Interviewer: Which surface does the binder cover? The target is a PEBP-like protein from Magnaporthales, possibly just one domain of it: MWPSSLLSWALLGGLVAGQAPARFTPSVSKHLNVVYGSKAVKPPGTSFTKAETARIPTFGLNETLTGTYLFIMIDLDVQLGTGGARQPLLHAMIRDVKATGQTHAGGFAILGSTQNGPSSYFGPSPPAERPPYPHSYVFLLYEQPAGFAVPASQRQTVSSRFNFNMAAFAQAANLTVPLAGNYLNVTGV

The starting design is an 86-residue minibinder: EDYRVEIRIELEKEEDDEDGDTVLKLHIRFYFYDGDELSYIDFTYILDEDFDIDKIIEQLFYLVNHFFPDVDEDEFKEVIYELLNQ

The two are predicted to dock like this:
Amino acid sequence: MWPSSLLSWALLGGLVAGQAPARFTPSVSKHLNVVYGSKAVKPPGTSFTKAETARIPTFGLNETLTGTYLFIMIDLDVQLGTGGARQPLLHAMIRDVKATGQTHAGGFAILGSTQNGPSSYFGPSPPAERPPYPHSYVFLLYEQPAGFAVPASQRQTVSSRFNFNMAAFAQAANLTVPLAGNYLNVTGV
Amino acid sequence: EDYRVEIRIELEKEEDDEDGDTVLKLHIRFYFYDGDELSYIDFTYILDEDFDIDKIIEQLFYLVNHFFPDVDEDEFKEVIYELLNQ
Repeated sequence: MWPSSLLSWALLGGLVAGQAPARFTPSVSKHLNVVYGSKAVKPPGTSFTKAETARIPTFGLNETLTGTYLFIMIDLDVQLGTGGARQPLLHAMIRDVKATGQTHAGGFAILGSTQNGPSSYFGPSPPAERPPYPHSYVFLLYEQPAGFAVPASQRQTVSSRFNFNMAAFAQAANLTVPLAGNYLNVTGV
Repeated sequence: EDYRVEIRIELEKEEDDEDGDTVLKLHIRFYFYDGDELSYIDFTYILDEDFDIDKIIEQLFYLVNHFFPDVDEDEFKEVIYELLNQ
């Protein structure tokens, strides 16, 4: 076998699928089930329309859940003005997420919350760009720490939603690593 | 006919309980009407002494343009400037 590295590359290329885009920090390897109506986000990076994502999805994990969680959704690709840098926009931050006691038809434990905040769900609505540019929408699930509140340093970005830096928020809020993630793409038409 | 979106933009002054300083906030609320159902989404800017109004307008127009593609950006800027001069 000539190049062991070539064989390794082929196996790596065929078996590795990130749950978030490689450019996104933090990395996350565990799949979060996210379903809009009858359409699951599987694999990560599946394309959706604005209409399909208008309302908060059903989400959860394949395992028994007893904790309290934080659900976060971020558009990675907001561009202000022609030629501006792509920047993150917070689409959802839902606290006090817990197991609902129900199981989705796809076999995962459904998570939910009676809270709409601190940042209520705002569905994808990317502009029609030239050339067309898919926006990636990342979902993250964190264990929610005891006494969780939006840190003072993060209040502006959580309330205005613009320039939301997940790594900076996680550090300020004493979050651990993300428990699970996923993403989808929406292209403005 | 039964579905529509409305936007409300308000400037709010609050006093800081400890120091009596005024904190200025810009509130943006999108209302979604779907038959008998009403929902809304809020965005809020805390306007400290170093805020960049042109950056805020650019960000807000990004959101407004999603729902109201016929709104002119220069007209939108004038609405915000008029609000801030009250």

Designer: It covers a patch of loops and short helices. The binder's third strand makes backbone hydrogen bonds to target Q156, S159 and S160, while its helix lies against target L80, F122 and F162. All structures and outcomes here are computed, and none has been checked by experiment.

Interviewer: The first trial changes D to Y at position 42 and Y to E at 62. Binder D42 grazes target S159 and R161, while Y62 rests on target V78, L80, P127 and F162. Is predicted binding improved?

Designer: No, it's a large step backward, with no reliable placement for the binder. Putting a charge into that hydrophobic patch is a plausible cause, though the two changes can't be separated.

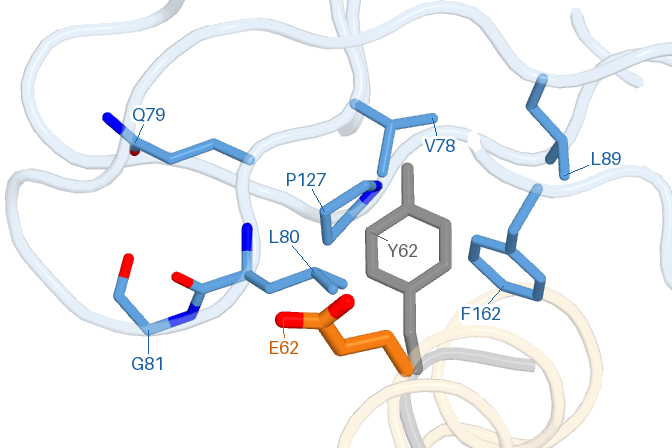
Y to E at 62, overlaid on the earlier pose near target V78, L80, P127 and F162, with the old side chain gray, the new one orange and target residues blue. Here and below, any dashes link polar atoms that lie close in one sampled model; a bond that most other predictions lack is treated as absent in the text.

Interviewer: Next come D to N at 34, which has no stable contact, and Q to R at 59, which leans on target L80 and F162. Do they help or harm?

Designer: They harm predicted binding badly. N34 brushes target R55, and R59 keeps F162 but leaves L80. Arginine may fit poorly there, or removing an acid near R55 may matter.

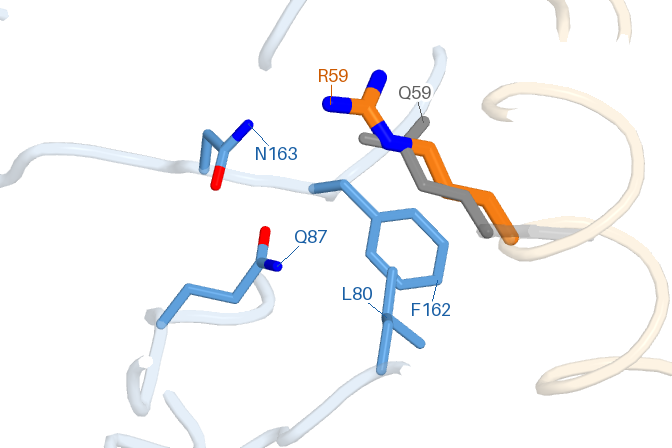
Q to R at 59, with target L80, Q87, F162 and N163.

Interviewer: Does S to W at 39 push affinity up or down? The serine, on the third strand, has no lasting hold on the target.

Designer: Up, in the prediction. W39 lies against target R55. A broad aromatic ring suits arginine's flat, charged end and probably adds contact beyond serine's reach. This becomes the baseline.

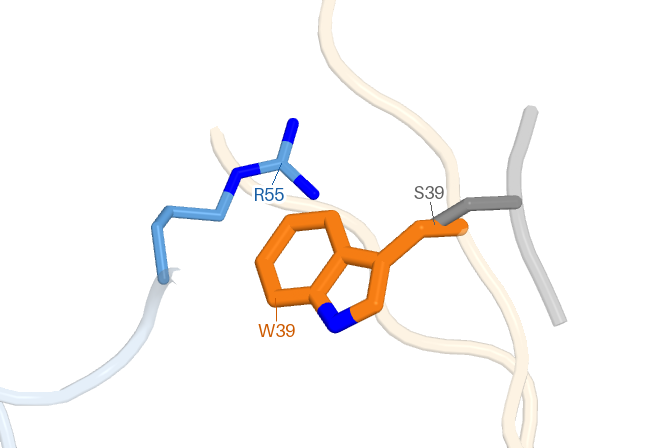
S to W at 39, beside target R55.

Interviewer: How would you categorise F to Y at 32, a second-strand residue with no consistent target contact?

Designer: As affinity-reducing, by the prediction. Y32 makes no contact either, but binder L63 loses target F122, and binder H66 loses a hydrogen bond the baseline makes to target K50. The added hydroxyl may disturb how the helix sits.

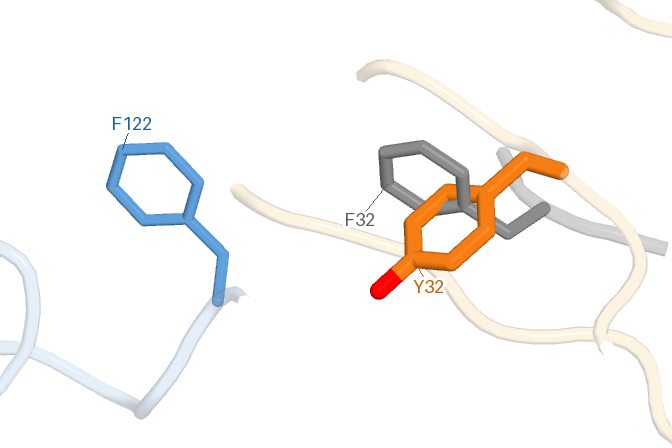
F to Y at 32, near target F122.

Interviewer: Binder Y45, on the third strand, rests against target S160. Is Y to Q at 45 an improvement?

Designer: No, the model makes it a step backward. Q45 hydrogen-bonds to target Q156, but the S160 contact goes, as do binder H66's bonds to target K50 and S125. The ring's packing seems worth more than the new bond.

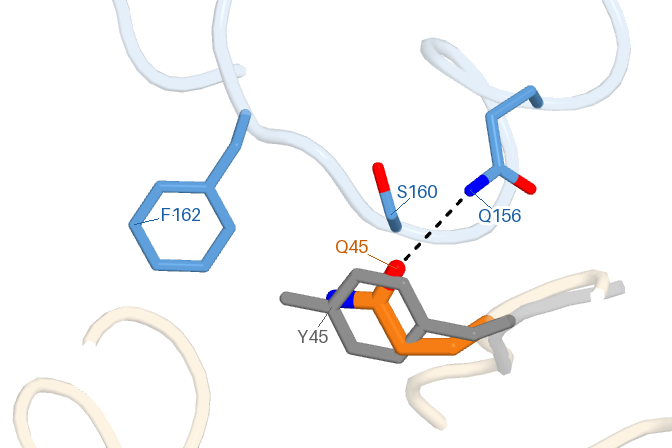
Y to Q at 45, with target Q156, S160 and F162.

Interviewer: Now take F to A at 43 with Q to Y at 59. F43 presses on target F122 and R161, and Q59 in this baseline on F162. Help or harm?

Designer: Severe predicted harm, leaving no trustworthy bound structure. Alanine could open a cavity in the interface and tyrosine could crowd F162, but neither is tested alone.

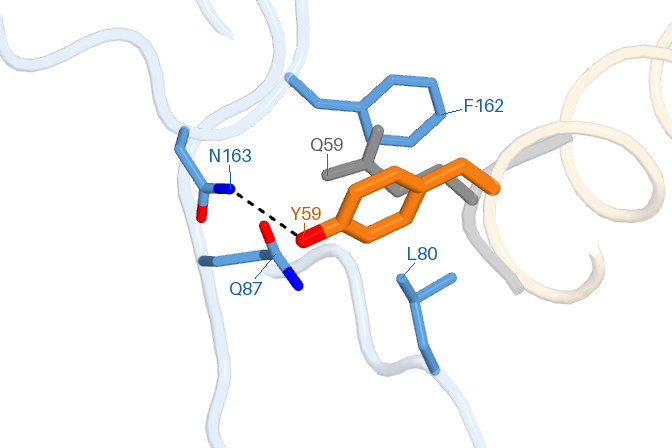
Q to Y at 59, with target L80, Q87, F162 and N163.

Interviewer: On the helix, Y to Q at 62 comes with H to L at 66. Y62 covers its hydrophobic patch, and H66 hydrogen-bonds to target K50 and S125. Up or down?

Designer: Predicted affinity goes far down, and the binder sits differently. Q62 meets target S125, P126 and P127, while L66 meets L89 and F122. Both replacements of Y62 accompany large losses, which suggests its ring anchors the helix, though each comes with another change.

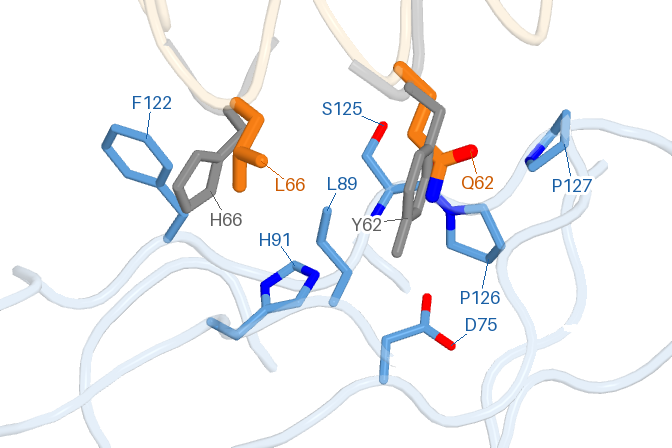
Y to Q at 62 and H to L at 66, with the old binder overlaid on the new pose near target L89, F122, S125 and P127.

Interviewer: Categorise Y to R at 45 together with Q to H at 59. The old residues touch target S160 and F162, respectively.

Designer: Strongly affinity-reducing, as modelled. R45 moves to target Q156, and H59 touches L80 and F162. Binder L63 loses target F122, and H66 its bond to K50. Losing the ring at 45 may contribute, but the blame can't be divided.

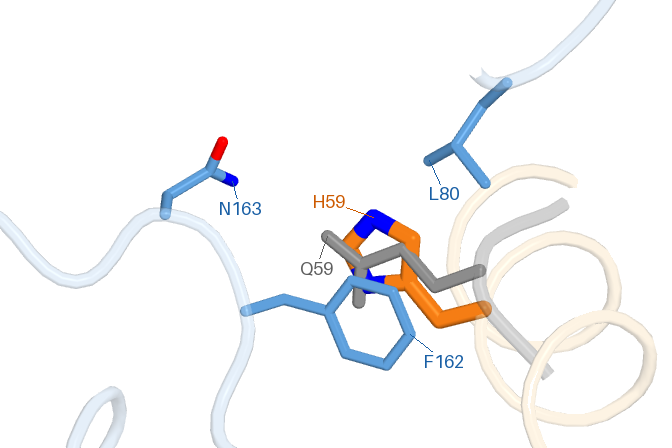
Q to H at 59, with target L80, F162 and N163.

Interviewer: What about Q to I at 59 alone, where glutamine lies on target F162? Is that an improvement?

Designer: No, it's a large predicted setback, with no dependable placement. This time position 59 is responsible. Glutamine's slim, flexible, neutral side chain may fit where branched, ringed or charged ones don't.

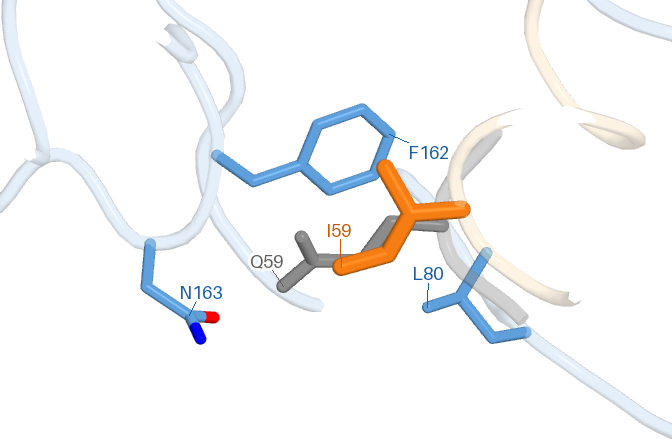
Q to I at 59, with target L80, F162 and N163.

Interviewer: Do Y to Q at 3 and H to W at 66 help or harm? Y3 is in a loop with no regular contact, and H66 bonds to target K50 and S125.

Designer: They're predicted to harm. Q3 stays out of contact. W66 reaches target L89 and F122 and bonds to the S125 backbone, but the K50 bond goes and binder L63 loses F122. Tryptophan may displace its neighbour, although position 3 could also matter.

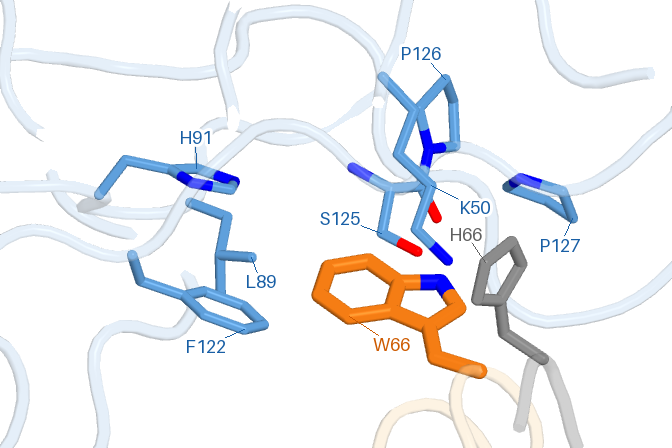
H to W at 66, with target K50, L89, F122 and S125.

Interviewer: Next are D to E at 34, still without a stable contact, and T to I at 44, which hydrogen-bonds through its backbone to target S159 and S160. Which way does affinity move?

Designer: The computed direction is up, so both changes join the baseline. I44 keeps those bonds, E34 finds no firm partner, and binder H66 loses a bond to target S125. The contacts don't explain the gain, and neither change can claim it alone.

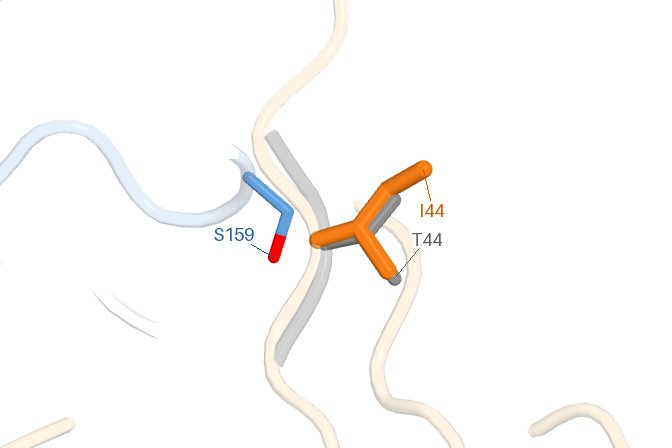
T to I at 44, beside target S159.

Interviewer: Categorise F to W at 32 with L to R at 63. F32 now just skims target F122, and L63, on the helix, nestles against F122 and F162.

Designer: Heavily affinity-reducing in the model. W32 has no contact, and R63 keeps only F122. Binder F67 also loses F122, and D42 loses a backbone bond to target R161. A charge between two phenylalanines is probably costly, and enlarging residue 32 may add to it.

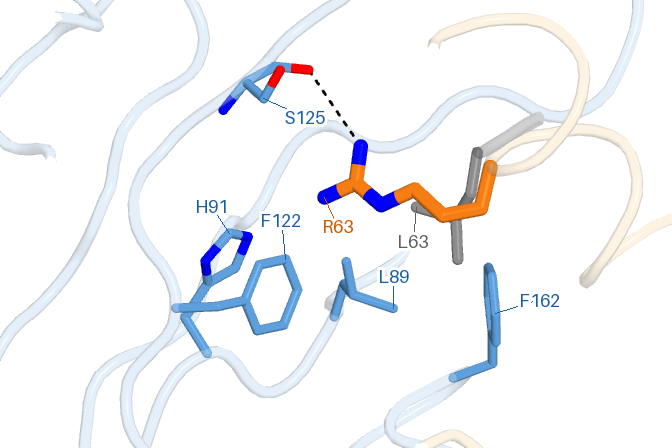
L to R at 63, with target L89, F122 and F162.

Interviewer: Binder E37, on the third strand, forms a salt bridge with target R55. Is E to D at 37 an improvement?

Designer: No, it's predicted to be on par. D37 keeps the bridge, so the charge apparently matters more than the length. The baseline retains E37.

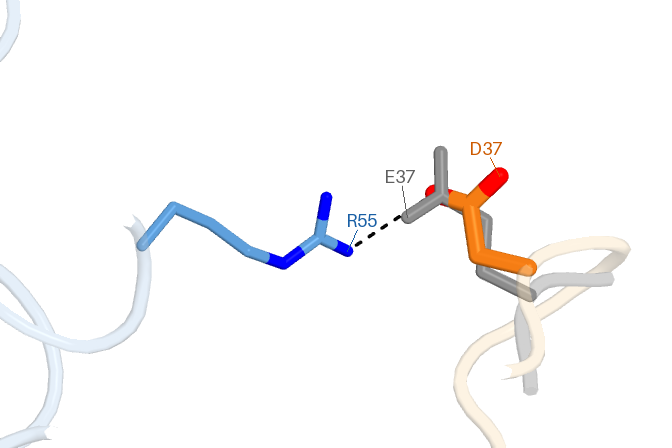
E to D at 37, beside target R55.

Interviewer: Suppose E to D at 37, at that same bridge, comes with Y to W at 45, where tyrosine touches target S160. Help or harm?

Designer: Neither, really, as computed, and the baseline stays. D37 bridges to target R55 and lies against it, while W45 covers S160 and reaches F162. Set beside glutamine and arginine, this suggests that 45 wants an aromatic ring, with no benefit from a larger one.

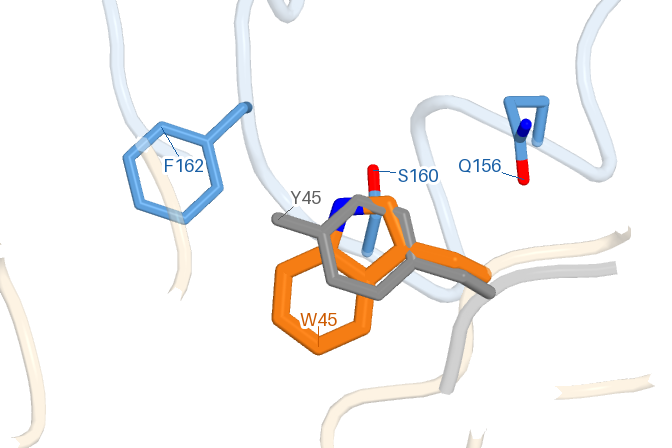
Y to W at 45, with target Q156, S160 and F162.

Interviewer: Does L to I at 63, against target F122 and F162, push affinity up or down?

Designer: In neither direction, the prediction suggests. I63 touches both rings. Binder I44 and I46 gain contact with target S159 and R155, respectively, while Y62 loses F162. A similarly sized hydrophobic residue seems to serve equally well, and L63 stays.

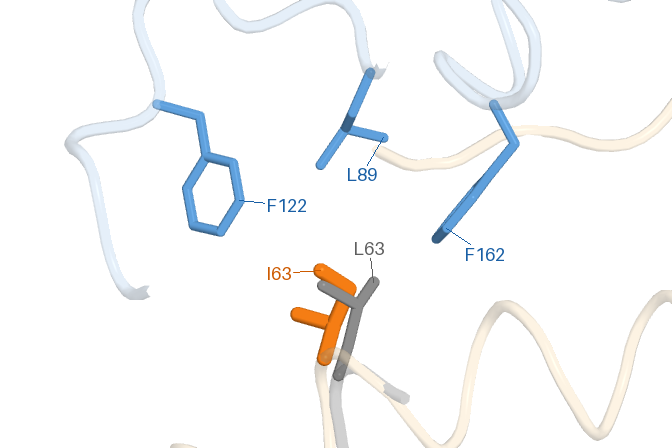
L to I at 63, with target L89, F122 and F162.

Interviewer: Categorise I to S at 41 with H to Q at 66. I41, on the third strand, touches target F122, and H66 bonds to target K50 and the S125 backbone.

Designer: Affinity-enhancing, as predicted, and both are kept. S41 still touches F122 and hydrogen-bonds to target S120, R161 and the backbone of S120 and Y121. Q66 rests on S125 without histidine's bonds. Binder Y3 gains target K50 and A54, and F30 gains F122. A small hydroxyl may satisfy polar groups that isoleucine can't, but the credit belongs to the pair.

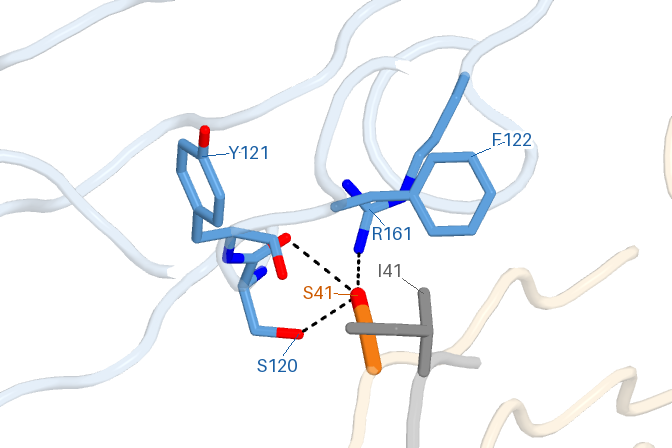
I to S at 41, with target S120, Y121, F122 and R161.

Interviewer: Which design comes out best overall?

Designer: That one, which carries E34, W39, S41, I44 and Q66 and is predicted to bind far better than the start: EDYRVEIRIELEKEEDDEDGDTVLKLHIRFYFYEGDELWYSDFIYILDEDFDIDKIIEQLFYLVNQFFPDVDEDEFKEVIYELLNQ

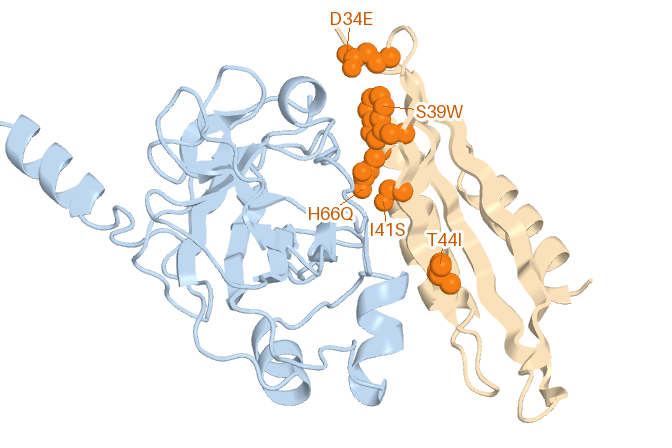
The whole final complex, with the target pale blue, the binder pale orange and side chains that differ from the start as orange spheres.

Interviewer: So what does this target want from a binder?

Designer: The predictions favor a strand whose backbone, at binder positions 42, 44 and 46, bonds to target R161, S159, S160 and Q156, with an aromatic ring at 45. They favor hydrophobic cover for target F122 and F162, supplied by binder F43 and leucine or isoleucine at 63, with F30, F32 and F67 also on F122. Binder Y62 spans target V78, L80, P127 and F162, and glutamine is the favored residue at 59.

Around that core, target R55 suits tryptophan at 39 and an acid at 37, and E34 also forms a salt bridge to it in the final model. Serine at 41 with glutamine at 66 suits the target's loop from S120 to S125.

The predictions argue against isoleucine at 59, tyrosine at 32 and glutamine at 45. With less certainty, because those changes come in pairs, they also discourage charges at 62 or 63, removing the ring at 43 or 62, and large hydrophobic residues at 66.